Designing an antibody against a Saccharopolyspora anti-sigma factor antagonist

The starting design is an antibody Fv that lies against the strands of its target, an anti-sigma factor antagonist from Saccharopolyspora. Every structure and binding verdict here comes from computation, not from experiment.

Target sequence: MTAFFPHETTTAFGPARGPIDPVAAASPPASLELGSSRPTSAAAVVHVAGELDAETTPRLHELLAPRLSSDAETVIIDLSGLRFLGVTGLRLLAHAHRSATSRSTALRLVDGPVCVDRALHAAGWTGTVPTYPSVAAALAATTRFRATG

Starting design: VH: QVQLVQSGAEVKKPGSSVKVSCKASGGTISNYAISWVRQAPGQGLEWMGGIVPSFEFLNYAQKFQGRVTITADESTSTAYMELSSLRSEDTAVYYCARGPRATIATIGHLLYFLGIWGQGTTVTVSS VL: QSALTQPASVSASPGQSITISCTGTSSDVGYGSPFSWYQQHPGKAPKLLIFDDSKRPSGVSHRFSGSKSGNTASLTISGLQAEDEADYYCSSRRNHLRLVFGTGTKVTVL

In silico complex, binder last:
């Protein structure tokens, strides 16, 4: 699965390029808001709010990838603030699942609103990665505490 | 009873960095959301980001992502905000403010009111 | 881009009551996110007046009251006094992770 995150580079030799100059790219309006936390020494949480689509998904990948390769035993993706989950976002979540599995890291999701939960269900996700109603529930869970939603 | 005391005013050249401190006296910052808010001359309040030190919670406003770094030292009850690549538009008063106590049940839903404010730190970026 | 909308200024005579509105869109306020209100005198830090739409911290006068209807919060100052002359800001959460302030209202006591 190849990463779908174009690298924008400035070249000295090309014709005038799109808005990669520091001023034009400095402050685009954000439709995705992200946070991180480490509520215990064993668990890392990535908090996601807004819209996860082709334009915004690379930002989540940048935040998530170091947590998936860290010494955390559990990585939690908190979707509770997400308003929209597109195909690119679903692919990133599938990549995160494969990465966690290869490292024997537990990956857990916190439920989003109904429209996001429906997107996950339609993609066949709810039986693959455990989902929980809150960060607290996802932290308290054991292997015997399967995603029951 | 709890006070937030900020470092003194600074004059900076464009392209440099500034680091503002915010020390809590009479209380702690460890389990509290500490926000940084700035106000340009004649302008409104603009939230920059926040931290909950004990949970290592960090959240930056997208506008400042890549230029702002928020840290804390729990042993001295001091939060810090560093803003790099300064421009004249960064001339403002920078405030720290303490929000509500955070718990595991509330991390991801913080930052809804700011109860205690520092006195502000004026940063002037002159060309 | 999205700030909560407030009137730029309001003025009234001492003893009168004023109401300051603060309006957001549903994307500005999230899932019924509560509003807060701040008072700022010139050259001073903001001071929290109202949180959770209508609650006052200890030490805030009962002359300040807050309410919310839909995506509009209101701050009412009754019995207006000279020291109430200040700028007033509302705030609420946008999504779960971002605090948003209103555009600010200057209150002038005539």
């Amino acid at each position: 699965m190849t990463a779908f995150f174009p690298h924008e580079t400035t070249t000295a030799f090309g014709p005038a390029r799109g808005p990669i100059d520091p001023v034009a790219a400095a402050s685009p309006p954000a439709s995705l808001e992200l946070g991180s936390s480490r509520p215990t020494s064993a668990a890392a949480v990535v908090h996601v709010a807004g819209e996860l689509d082709a334009e915004t998904t690379p930002r989540l990948h940048e935040l998530l990838a170091p947590r998936l390769s860290s010494d955390a035993e559990t990585v939690i993706i908190d979707l509770s603030g997400l308003r929209f989950l597109g195909v690119t976002g679903l692919r990133l979540l599938a990549h995160a699942h494969r990465s966690a599995t290869s490292r024997s890291t537990a990956l857990r999701l916190v439920d989003g609103p109904v429209c996001v939960d429906r997107a996950l269900h339609a993609a066949g996700w709810t039986g693959t990665v455990p989902t929980y109603p809150s960060v607290a529930a996802a932290l308290a869970a054991t292997t015997r505490f399967r995603a029951t939603g | 009873q709890v006070q937030l005391v900020q470092s003194g005013a600074e004059v900076k050249k464009p392209g440099s960095s500034v680091k503002v401190s915010c020390k809590a006296s009479g209380g702690t910052i460890s389990n509290y959301a500490i926000s940084w808010v700035r106000q340009a001359p004649g302008q409104g309040l603009e939230w920059m980001g926040g931290i909950v030190p004990s949970f290592e919670f960090l959240n930056y406003a997208q506008k400042f992502q890549g230029r702002v770094t928020i840290t804390a030292d729990e042993s001295t009850s001091t939060a810090y905000m560093e803003l790099s690549s300064l421009r004249s538009e960064d001339t403002a008063v920078y405030y720290c403010a303490r929000g509500p106590r955070a718990t595991i049940a509330t991390i991801g839903h913080l930052l809804y009111f700011l109860g205690i404010w520092g006195q502000g730190t004026t940063v002037t970026v002159s060309s | 881009q999205s700030a909560l909308t407030q009137p730029a200024s309001v003025s009234a005579s001492p003893g009168q009551s004023i109401t300051i509105s603060c309006t957001g869109t549903s994307s500005d306020v999230g899932y019924g996110s509560p509003f807060s209100w701040y008072q700022q005198h010139p050259g001073k830090a903001p001071k929290l007046l109202i949180f959770d739409d209508s609650k006052r911290p200890s030490g805030v006068s009962h002359r300040f009251s807050g309410s919310k209807s839909g995506n509009t919060a209101s701050l009412t100052i009754s019995g207006l006094q000279a020291e109430d002359e200040a700028d007033y800001y509302c705030s609420s959460r946008r999504n779960h992770l971002r605090l948003v302030f209103g555009t600010g209202t200057k209150v002038t006591v005539l």

Numbering runs sequentially along each chain. In CDR-H2, heavy-chain F55 and L58 form backbone hydrogen bonds with target R38 and S36, while F57 rests against target S37 and H47. In CDR-H3, heavy-chain I104 and I107 reach target helix residues A136 and V135. In CDR-L3, light-chain L97 nestles among target E33, L34 and H47 to A49, and light-chain R98 forms a salt bridge with target E33.

Each variant is built on, and compared with, the best design so far, called the parent.

Variant 1. Heavy-chain N59→H and F113→D, with light-chain S27→Y, leave predicted affinity about level. Heavy-chain H59 hydrogen-bonds to the backbone of target L34, which the asparagine only grazed, and light-chain Y27 reaches target R83, where serine had no partner. Heavy-chain 113 has no lasting contact either way. The antibody moves somewhat, and the new contacts bring no net benefit, so the parent stays.

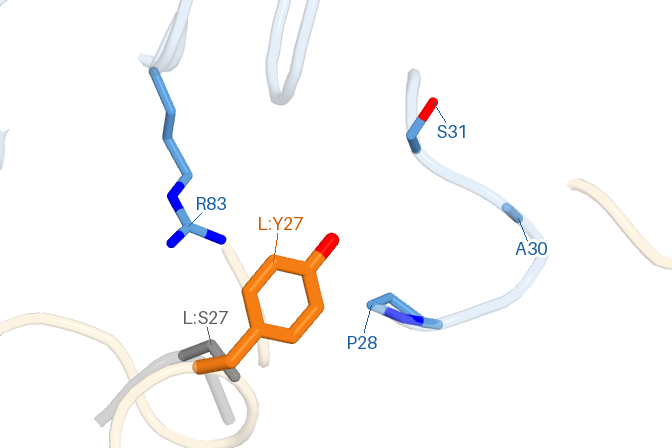
Light-chain S27→Y near target S31 and R83, with the old side chain gray, the new one orange and target residues blue. Throughout, dashed lines are the polar contacts of just the one model drawn; only those that persist from model to model count as bonds in the text.

Variant 2. Light-chain S27→Y and R98→K are predicted to diminish binding. The lysine keeps the salt bridge to target E33, while the tyrosine only brushes target A30, S31 and R83 as the antibody shifts. Arginine's broader charged group may suit E33 better, but the contacts do not clearly explain the loss.

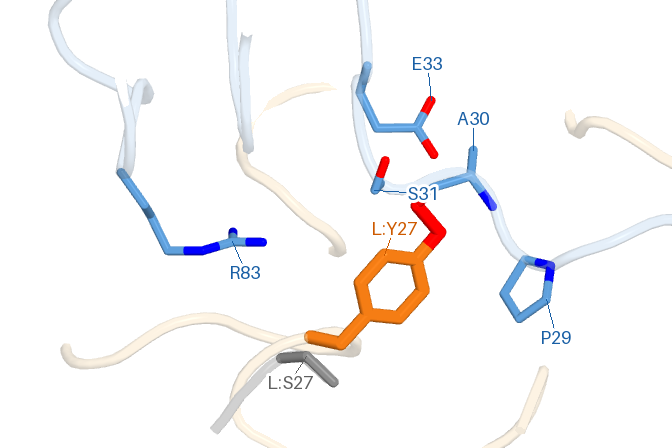
Light-chain S27→Y near target A30, S31 and R83.

Variant 3. With heavy-chain E56→Y and light-chain L97→R, predicted affinity decreases sharply. The variant cannot be placed reliably, so only the old contacts offer clues. Heavy-chain E56 lay against target R38, and tyrosine gives up the complementary charge. Light-chain L97 occupied a partly nonpolar patch around target L34, V48 and A49, probably an awkward home for arginine.

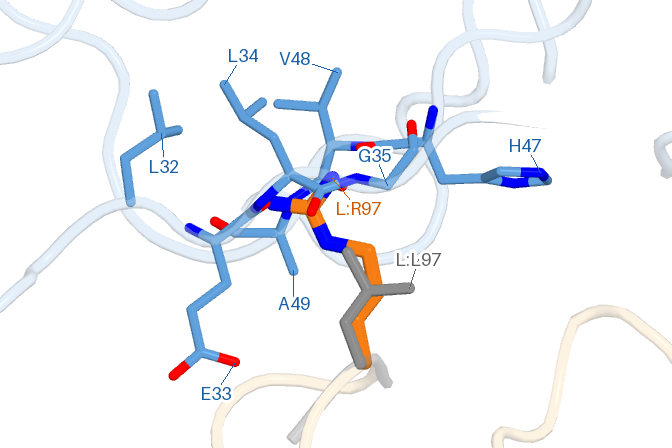
Light-chain L97→R, overlaid on the parent's pose beside target L34, H47 and A49.

Variant 4. Heavy-chain L111→P and light-chain S27→Y give a predicted gain. Neither old residue held the target. Now, in a shifted position, heavy-chain P111 sits against target F13, light-chain Y27 hydrogen-bonds to target S31, and heavy-chain Y112 meets target A12. Proline pairs well with aromatic rings and may also steady CDR-H3, though its share cannot be separated from the tyrosine's. This variant becomes the parent.

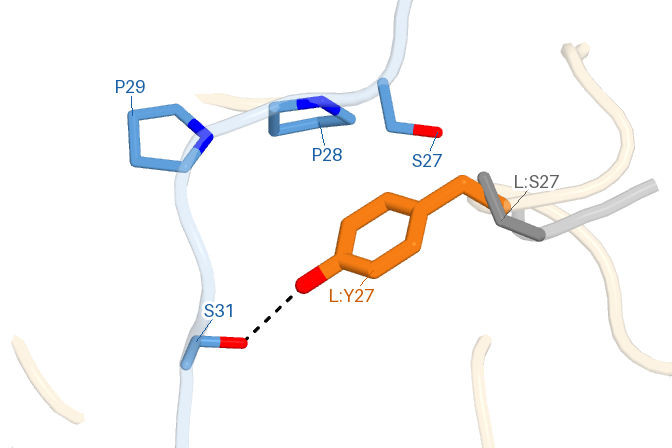
Light-chain S27→Y beside target P28, P29 and S31.

Variant 5. Heavy-chain P111→F, together with light-chain Y31→N and R93→Q, is predicted to be harmful. The antibody binds differently in the model, and heavy-chain F111 lacks the proline's contact with target F13. Light-chain 93 loses its faint touch on target F13 and G14, while light-chain 31 is unengaged before and after. Loop shape may matter more here than a large greasy side chain.

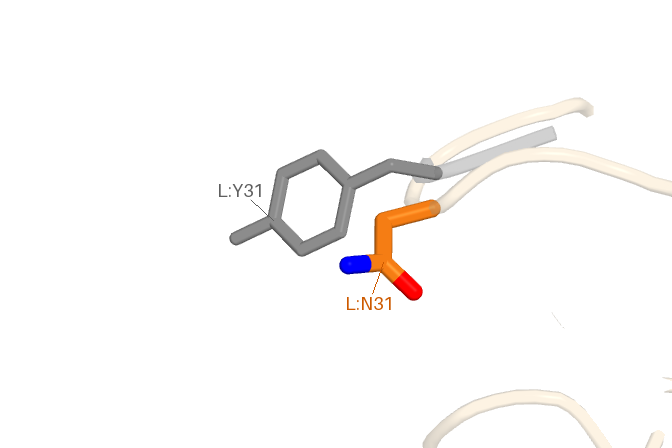
Light-chain Y31→N, with no target residue close enough to draw.

Variant 6. Heavy-chain L58→R, G99→T and P100→G bring a large predicted loss. No dependable complex emerges. In the parent, heavy-chain L58 makes a backbone bond to target S36, P100 leans on target A12 and F13, and G99 has no stable contact. Replacing both a glycine and a proline could well reshape the base of CDR-H3.

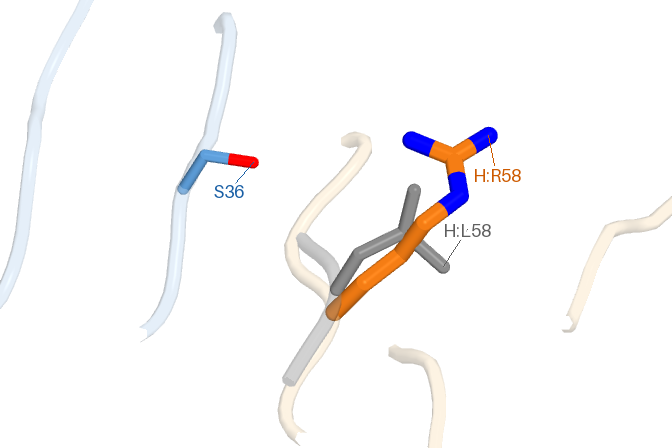
Heavy-chain L58→R, overlaid on the parent's pose beside target S36.

Variant 7. Predicted affinity decreases steeply with heavy-chain G108→L and light-chain P57→I and R93→V. The binding position becomes uncertain. Heavy-chain G108 had skimmed target H47, light-chain R93 had skimmed target F13 and G14, and light-chain P57 was unengaged. Such light contacts explain little, although leucine might not fit where glycine did.

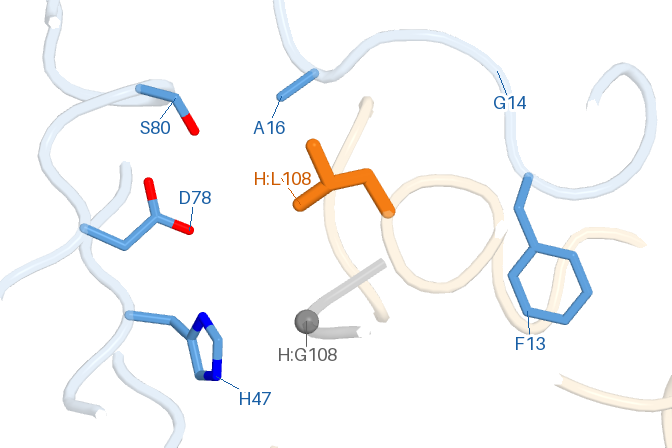
Heavy-chain G108→L, overlaid on the parent's pose near target F13, H47 and D78.

Variant 8. Heavy-chain F57→S and R98→Y, plus light-chain L97→S, are predicted to diminish binding greatly. The model finds no convincing placement. Heavy-chain F57 and light-chain L97 both covered the target's strands around H47, and small polar serines would probably leave that surface bare. Heavy-chain R98 had no steady partner on the target, so its part is unclear.

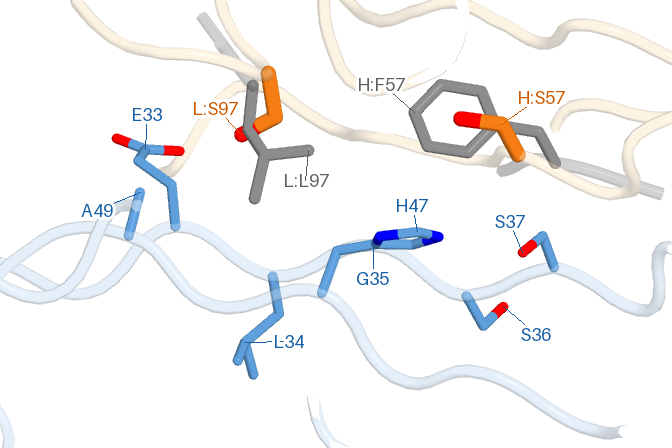
Light-chain L97→S and heavy-chain F57→S, overlaid on the parent's pose near target L34, S37 and H47.

Variant 9. The heavy-chain changes L58→N, A102→W and Y112→F are predicted to be very harmful. No reliable arrangement is found. Heavy-chain A102 had touched target F13, where tryptophan may be too bulky. Heavy-chain L58 and Y112 had bonded to target S36 and A12 through backbone atoms, which the replacements still possess, so any harm from them would be less direct.

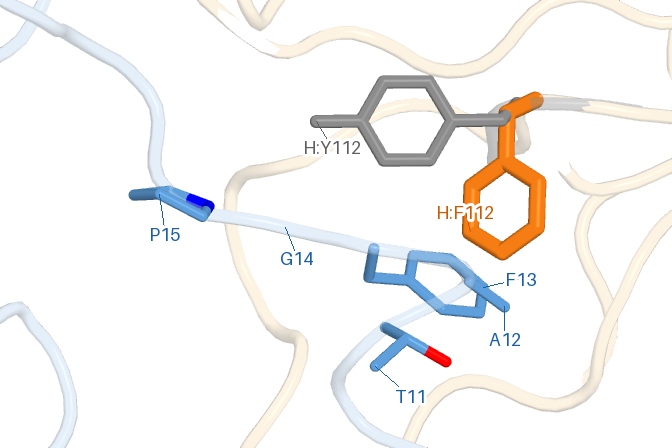
Heavy-chain Y112→F, overlaid on the parent's pose beside target A12, F13 and G14.

Variant 10. Heavy-chain F55→Y and N59→H, with light-chain H96→N, are predicted to boost binding. Light-chain N96 turns the histidine's loose contacts into a hydrogen bond with target S80, suggesting that a compact amide suits this loop, and light-chain N95 gains a hydrogen bond to target E33. Heavy-chain Y55 keeps its hold on target R38 and P39, while H59 still only grazes target L34 and G35. All three changes pass into the new parent.

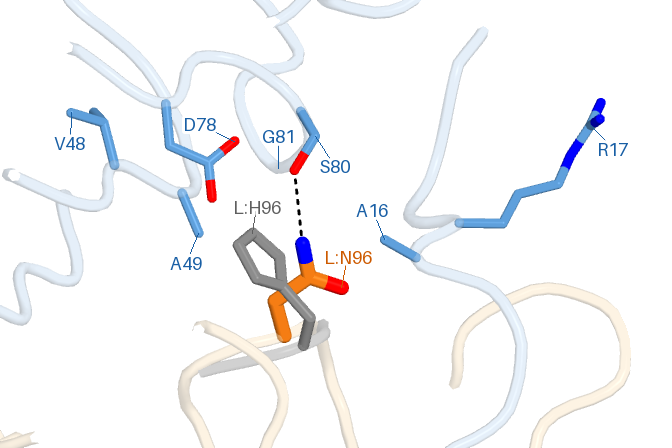
Light-chain H96→N among target A49, D78, S80 and G81.

Variant 11. Heavy-chain Y55→F and Y112→W produce a predicted loss. Heavy-chain 55 keeps its contacts, but W112 loses the tyrosine's backbone bond to target A12 and its fit along target A12 to G14. As the antibody slides, heavy-chain I107 leaves target P39 and light-chain N95 releases target E33. The larger ring is the likelier cause, though it is not tested alone.

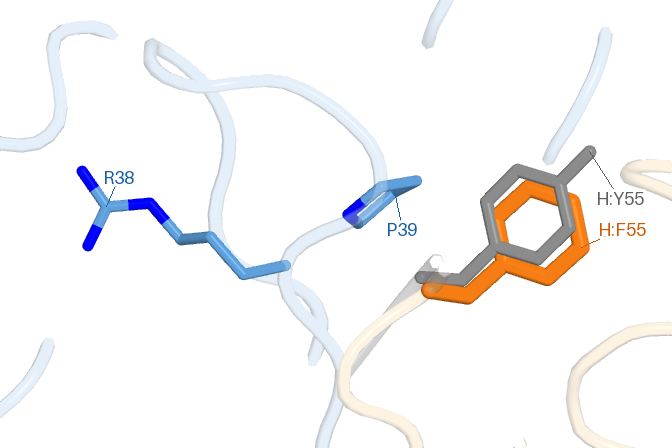
Heavy-chain Y55→F beside target R38 and P39.

Variant 12. After heavy-chain P100→D and light-chain R93→G, predicted affinity decreases dramatically. Aspartate abandons the proline's contact with target A12 and F13, and glycine cannot replace the hydrogen bonds that light-chain R93 now makes to the backbone of target F13 and P15. The antibody shifts, and light-chain Y27 and N95 lose hydrogen bonds too. Heavy-chain Q62 gains a contact with target A30, apparently little compensation.

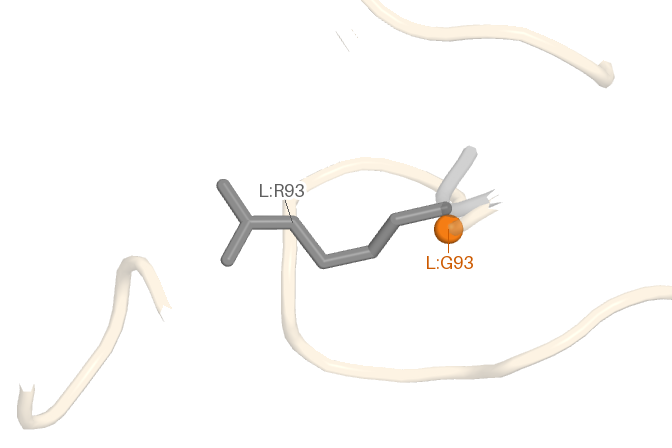
Light-chain R93→G, with no target residue within drawing range.

Variant 13. Heavy-chain H59→M, T106→Y and P111→M are predicted to diminish binding. Heavy-chain M59 settles against target E33 and G35, closer than the histidine, but Y106 trades target F13 for target M1 and F4, and M111 loses F13 as well. The antibody moves, and light-chain N95 swaps its bond from target E33 to R83. Uncovering F13 plausibly outweighs the new contacts.

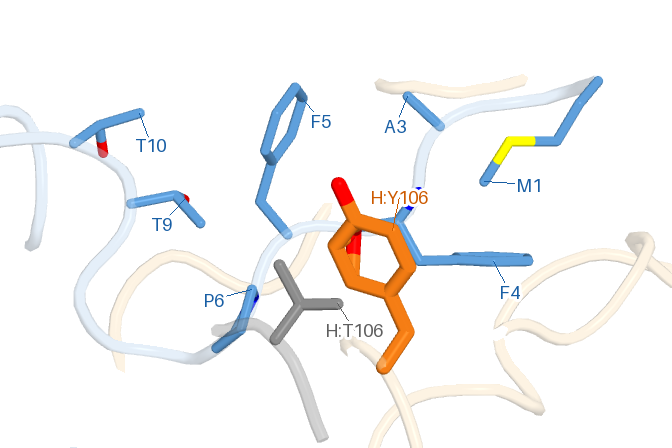
Heavy-chain T106→Y near target M1 and F4.

Variant 14. With heavy-chain A33→L, A105→E and H109→I, predicted affinity increases. Heavy-chain I109 keeps the histidine's contact with target F13 and adds target A16, a sensible match of nonpolar surfaces. Heavy-chain L33 loses a faint touch on F13, and E105 just brushes target A136. Elsewhere, heavy-chain H59 bonds to target E33 and I107 gains target S37 and H47, while light-chain N95 lets go of target E33 and L97 of target V48. The credit cannot be divided, and all three changes are kept.

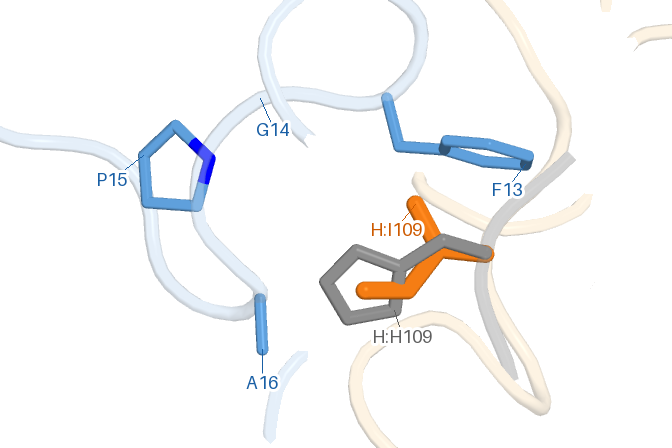
Heavy-chain H109→I beside target F13 and A16.

Variant 14 is the best design overall, with a confidently modelled interface and far better predicted binding than the start. It combines the changes from variants 4, 10 and 14.

Final design: VH: QVQLVQSGAEVKKPGSSVKVSCKASGGTISNYLISWVRQAPGQGLEWMGGIVPSYEFLHYAQKFQGRVTITADESTSTAYMELSSLRSEDTAVYYCARGPRATIETIGILPYFLGIWGQGTTVTVSS VL: QSALTQPASVSASPGQSITISCTGTSYDVGYGSPFSWYQQHPGKAPKLLIFDDSKRPSGVSHRFSGSKSGNTASLTISGLQAEDEADYYCSSRRNNLRLVFGTGTKVTVL

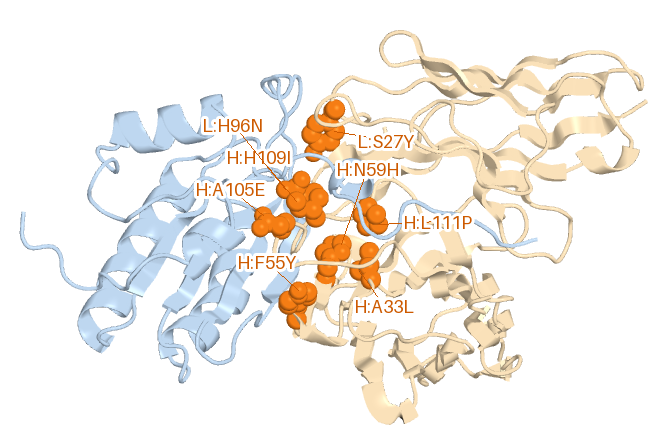
The final complex, with the target pale blue, the antibody pale orange and changed side chains as orange spheres.

So what does this target want? Changes always came in groups, but the predictions favor a binder that holds two surfaces. On the target's strands, they favor an aromatic at heavy-chain 57 and aliphatic residues at heavy-chain 107 and light-chain 97 around target H47, with heavy-chain 55 and 58 making backbone bonds. Polar partners line the edges: light-chain R98 and heavy-chain H59 for target E33, light-chain N96 for target S80, and light-chain Y27 for target E51.

Around target A12 and F13, they favor the close fit of heavy-chain P100, T106, I109, P111 and Y112, with light-chain R93 bonding to the target backbone. They weigh against replacing those prolines or that arginine, adding bulk at heavy-chain 102, 106, 108 or 112, and putting charged or small polar side chains at light-chain 97.